Researcher: The target is an HTH marR-type domain-containing protein from Burkholderiaceae: MQHESNATVEPGRTADKPPSSQIARHCLLTRARQICRVLTSVYDDALRPFGIVAPQFSLLVLIAEFGPISRSDLGRRNHHDRSTLTRNLQPLIARGWVTEGVPASDGRSRPLWLTHEGKTLLKSAASAWSTAQSHATRLLGEAGAHELMNIARDLPLRTG

The starting design is a 64-residue minibinder: GVEEFRDPNLTVAAGTALALRLYAEAKANGDEYAFRKTMTAGYNFFKSKGELELFRAIAELFIN

How does it sit?

Modeller: Its third and fourth helices lie against target loops and strands, around Pro68, Val102 and Trp113. Residues mentioned with numbers up to 64 are the binder's, and higher ones are the target's. All structures and binding effects here are computed, not measured.

Researcher: What happens with Gly30 to Asp, Met39 to Ile and Lys47 to Glu?

Modeller: Predicted binding is essentially unchanged, so the start remains the current lead. On helix 3, Ile39 keeps target Trp113 but loses Pro68, and Glu47 gives up a salt bridge to Asp73, which therefore looks dispensable. Loop position 30 makes no steady contact either way.

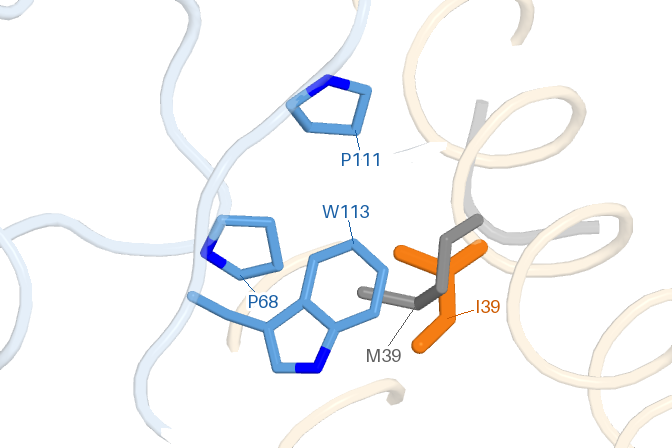
Met39 to Ile, with the old side chain gray, the new one orange, and target Pro68, Pro111 and Trp113 blue. Throughout, dashed lines are the polar contacts of just the one model drawn; the text follows the consensus of the predictions, so the two can differ.

Researcher: And Arg6 to Asn, Met39 to Trp and Ala59 to Leu?

Modeller: Computed binding goes down sharply, leaving no reliable pose. Met39 and helix 4's Ala59 both rest against target Pro68, so larger replacements may crowd it.

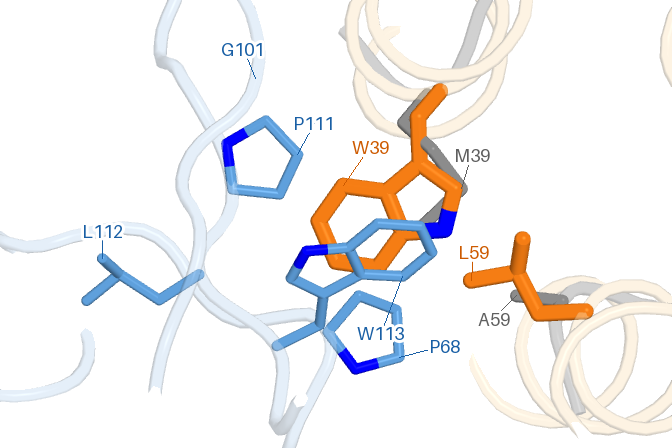
Met39 to Trp and Ala59 to Leu, near target Pro68 and Trp113.

Researcher: What about Asn44 to Glu, Arg56 to Met and Ile63 to Phe?

Modeller: Predicted affinity falls steeply, and the placement is uncertain. Asn44 normally hydrogen-bonds to the target backbone at Ser109, as helix 4's Arg56 does at Glu65 and Gly67. The new side chains cannot donate those bonds, a plausible cost.

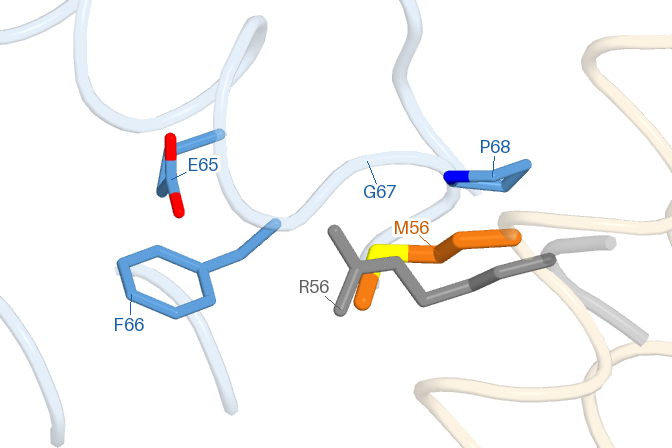
Arg56 to Met, beside target Glu65 through Pro68.

Researcher: Arg6 to Tyr, Arg36 to Asp and Lys37 to Asn?

Modeller: Predicted binding is weaker, with no clear pose. In the current lead, Arg36 and Lys37 lie against target Val102, and Arg36 also covers Thr99 and Trp113. Shorter side chains probably sacrifice some of that packing.

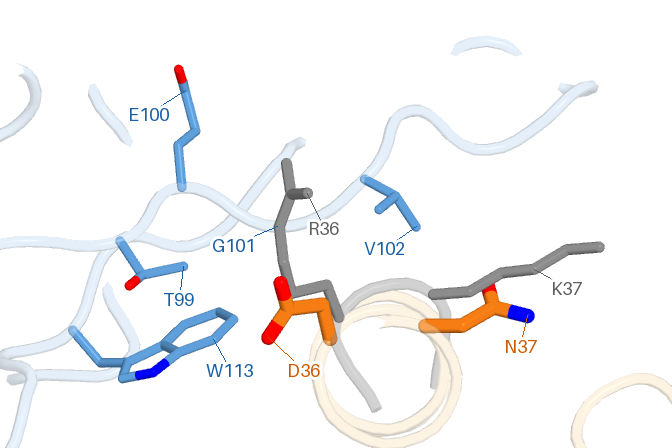
Arg36 to Asp and Lys37 to Asn, near target Thr99, Val102 and Trp113.

Researcher: How do Tyr43 to Leu, Arg56 to Tyr and Asn64 to Gln fare?

Modeller: This candidate is predicted to weaken binding greatly, and its contacts are unresolved. Tyr43, on helix 3, packs against target Pro68 and Pro111 while hydrogen-bonding to Asp73 and the Ser70 backbone. Leucine lacks its ring and hydroxyl, though losing Arg56 may matter too.

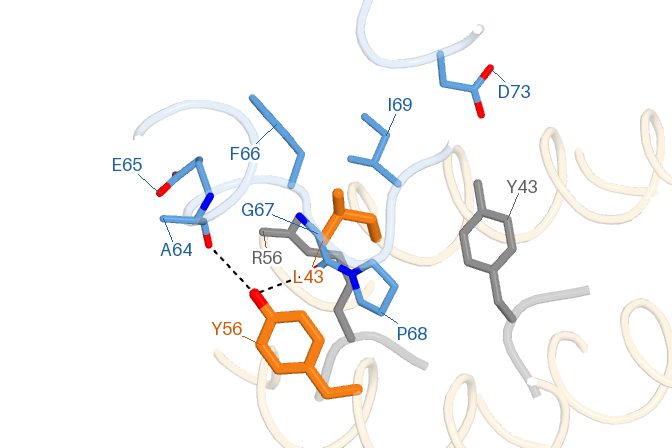
Arg56 to Tyr and Tyr43 to Leu, near target Gly67, Pro68 and Asp73.

Researcher: Lys47 to Arg, Arg56 to Gln and Ile63 to Leu?

Modeller: Predicted binding is reduced, without a dependable pose. Two edits are conservative, so suspicion falls on Gln56, which lacks arginine's reach and charge.

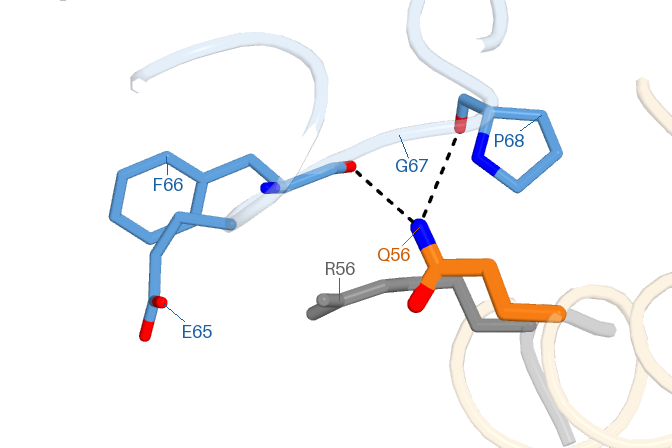
Arg56 to Gln, beside target Glu65 through Pro68.

Researcher: What of Phe35 to Leu, Thr40 to Met and Tyr43 to Gln?

Modeller: Computed binding goes far down, and the binder cannot be placed reliably. Helix 3 loses the rings that meet target Trp113 and Pro68, plus the threonine that hydrogen-bonds to Val102's backbone. Any of these could contribute.

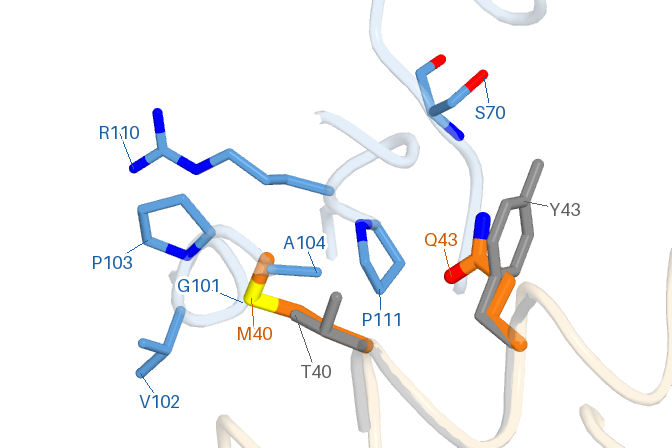
Tyr43 to Gln and Thr40 to Met, overlaid on the earlier pose near target Ser70, Val102 and Pro111.

Researcher: Lys37 to Asn, Met39 to Phe and Tyr43 to Ile?

Modeller: Predicted binding is much weaker. No trustworthy pose emerges, but another loss involving Tyr43 suggests that its combination of packing and hydrogen bonding is hard to replace.

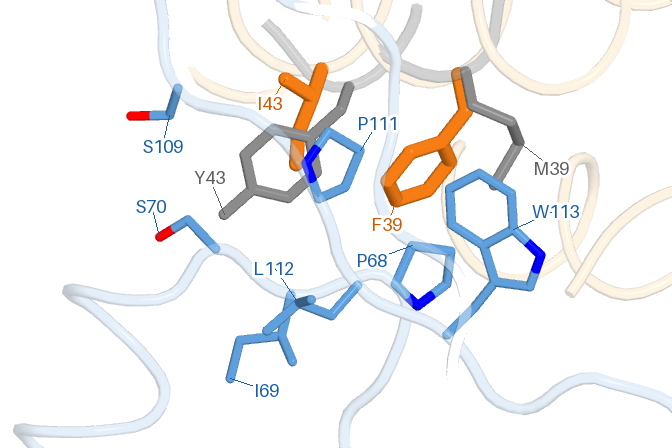
Tyr43 to Ile and Met39 to Phe, overlaid on the earlier pose near target Pro68, Ser70 and Trp113.

Researcher: And Tyr33 to Arg, Lys47 to Gln and Ile63 to Met?

Modeller: Predicted affinity falls sharply, with the pose undetermined. Arg33 puts charge where tyrosine meets the target's nonpolar Val102, while flexible Met63 replaces a branched loop residue against Trp113. Either might disturb packing.

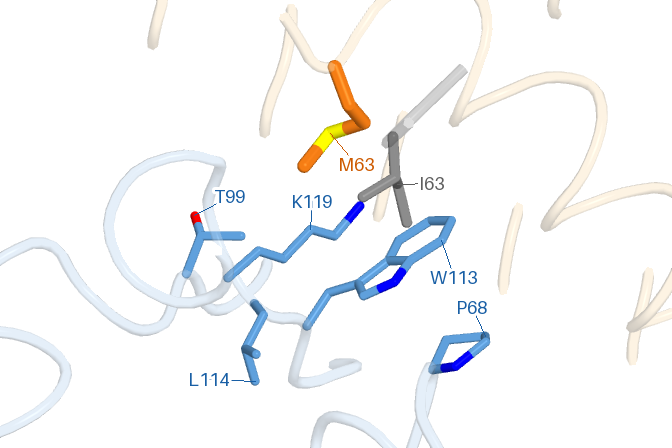
Ile63 to Met, near target Trp113 and Lys119.

Researcher: Arg6 to Lys, Tyr33 to Leu and Arg56 to Ser?

Modeller: Computed binding goes down. The new contacts are uncertain, but serine seems too short to follow arginine along target Phe66, Gly67 and Pro68.

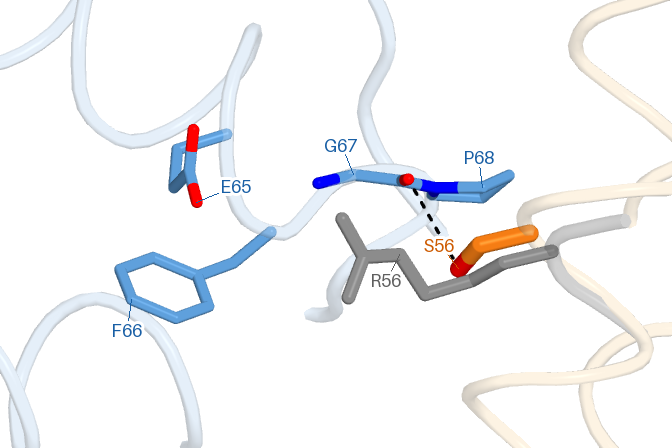
Arg56 to Ser, beside target Glu65 through Pro68.

Researcher: How about Arg6 to Ser, Asn44 to Phe and Ile63 to Phe?

Modeller: These edits are predicted to weaken binding, and the pose is unsettled. Phe44 cannot reproduce asparagine's hydrogen bond to target Ser109, and Phe63 may be too bulky beside Trp113.

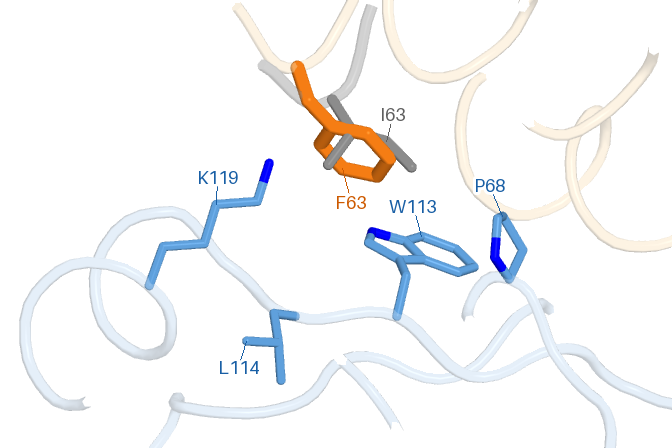
Ile63 to Phe, overlaid on the earlier pose near target Trp113 and Lys119.

Researcher: Lys47 to Leu, Ser48 to Asp and Ile63 to Leu?

Modeller: Predicted binding is improved, making this candidate the current lead. Where serine had no steady partner, helix 3's Asp48 forms a salt bridge with target Arg108, which also gains a hydrogen bond from Asn44. Leu47 surrenders the Asp73 bridge and only grazes Arg108. Leu63 keeps Trp113 and adds a backbone hydrogen bond to Lys119. The new polar contacts may help, but no edit is isolated.

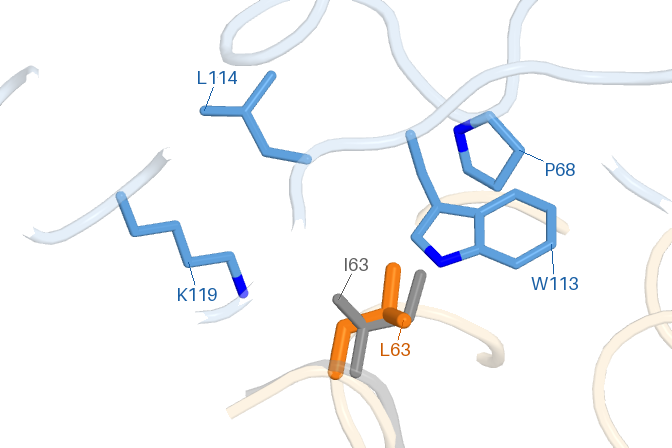
Ile63 to Leu, near target Trp113 and Lys119.

Researcher: From there, Arg6 to Leu, Leu20 to Lys and Tyr23 to Leu?

Modeller: Predicted affinity rises greatly, and all three join the current lead. Position 6, on helix 1, loses a faint contact with target Ser105, while 20 and 23, on helix 2, have no steady target contact before or after. Elsewhere, Glu60 gains a salt bridge to Lys119, Thr40 meets Pro111, and Tyr43 regains Ile69 but loses its Asp73 bond. The edited residues' contacts don't explain the gain, which may come through the binder's own fold.

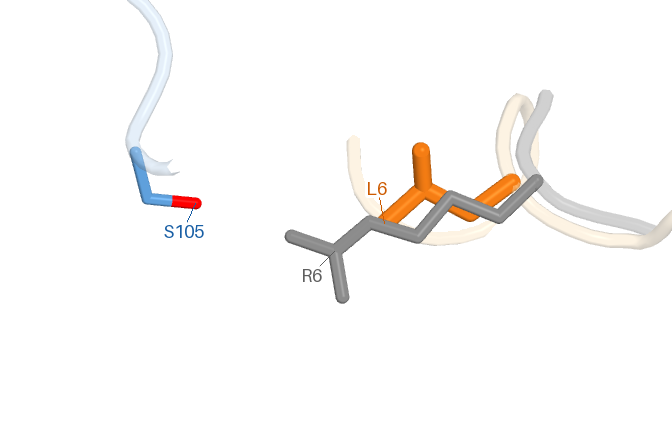
Arg6 to Leu, near target Ser105.

Researcher: What about Lys37 to Gln, Phe55 to Lys and Arg56 to Lys?

Modeller: Predicted binding is greatly reduced. Gln37 still touches target Val102, but both new lysines lose hold of the Pro68 region. Ile58 and Phe62 meet Pro68 instead, while Glu60 loses Lys119 and Leu63 leaves Trp113. Helix 4 apparently shifts, suggesting that positive charge alone cannot anchor it.

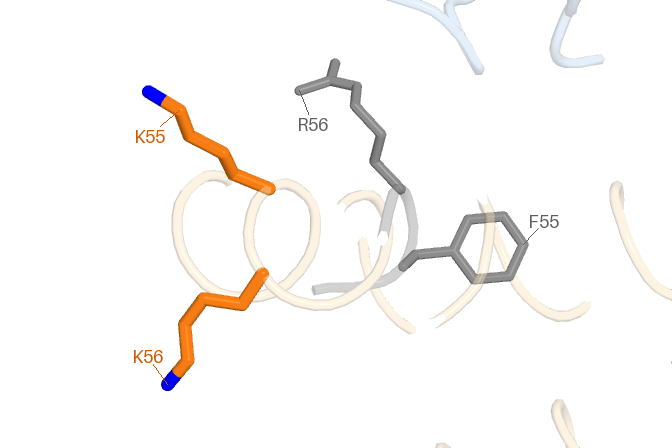
Arg56 to Lys and Phe55 to Lys, with the old binder overlaid on the new pose and no target residue close enough to draw.

Researcher: Asp48 to Lys, Glu60 to Ser and Leu63 to Ile?

Modeller: Predicted binding is about unchanged, and the current lead stays. The salt bridges to target Arg108 and Lys119 disappear, so neither seems essential. Ile63 preserves leucine's contacts, and Arg56 gains a hydrogen bond to Pro68's backbone, perhaps compensating.

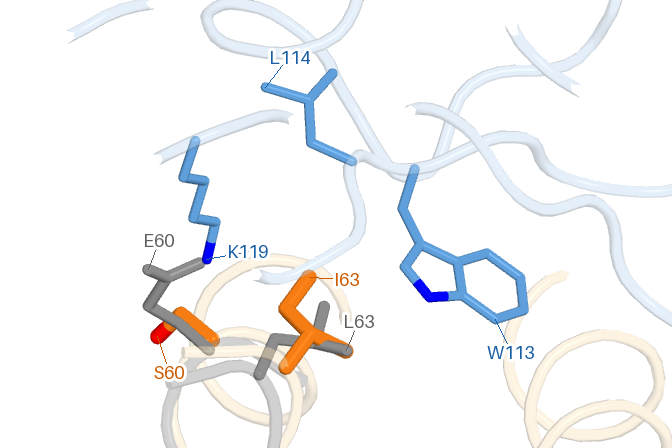
Leu63 to Ile and Glu60 to Ser, near target Trp113 and Lys119.

Researcher: And Lys37 to Arg, Arg56 to Leu and Leu63 to Phe?

Modeller: Computed binding goes down steeply, with no credible pose. Leu56 cannot make arginine's hydrogen bond to target Gly67, and Phe63 may again crowd Trp113.

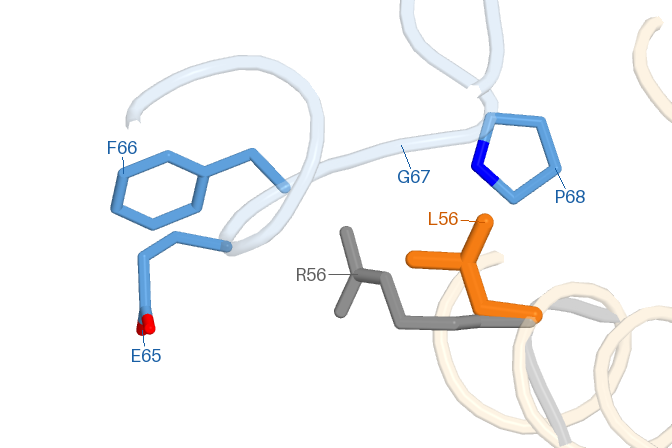
Arg56 to Leu, overlaid on the earlier pose beside target Glu65 through Pro68.

Researcher: Leu23 to Tyr, Asp48 to Ser and Leu63 to Ile?

Modeller: Predicted binding is far weaker. Ser48 loses the bridge to target Arg108, and Ile63 keeps Trp113 but loses the backbone bond to Lys119. Since an earlier candidate tolerates both Ile63 and losing that bridge, an indirect effect of Tyr23 is plausible, though unproven.

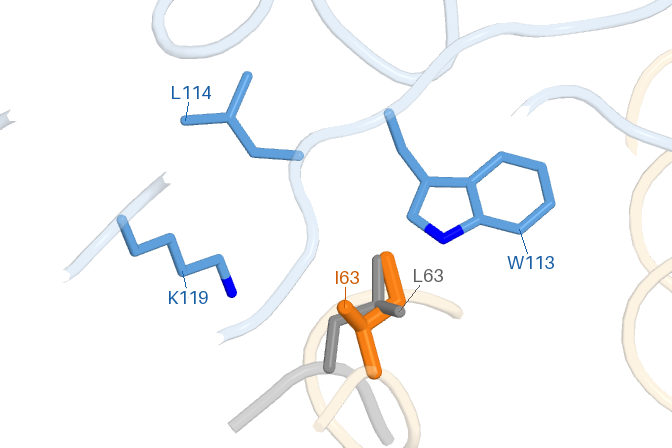
Leu63 to Ile, near target Trp113 and Lys119.

Researcher: Which design comes out best overall?

Modeller: The current lead, carrying Leu6, Lys20, Leu23, Leu47, Asp48 and Leu63. Its interface is confidently modelled, and its predicted binding is far stronger than the start's.

Its sequence is: GVEEFLDPNLTVAAGTALAKRLLAEAKANGDEYAFRKTMTAGYNFFLDKGELELFRAIAELFLN

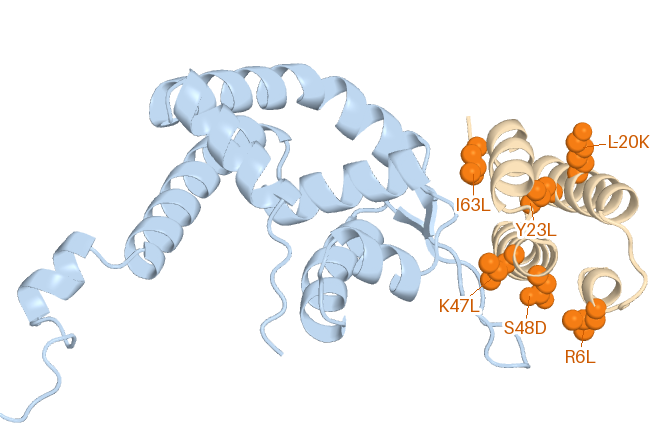
The final complex, with the target pale blue, the binder pale orange and side chains that differ from the start as orange spheres.

Researcher: What does this target want from a binder?

Modeller: Because the edits come in groups, individual preferences are inferences. The predictions favor nonpolar cover over target Pro68 and Trp113, from Phe35, Met39, Phe55, a small Ala59 and leucine or isoleucine at 63. They favor Tyr33 and a long Arg36 against Val102, and hydrogen bonds to the target backbone from Thr40, Asn44 and especially Tyr43 and Arg56. Away from the interface, they favor Leu6, Lys20 and Leu23 together, while the salt bridges from 47, 48 and 60 appear negotiable. They argue against replacing Tyr43 or Arg56, charging position 55, or putting bulky aromatics at 39 or 63.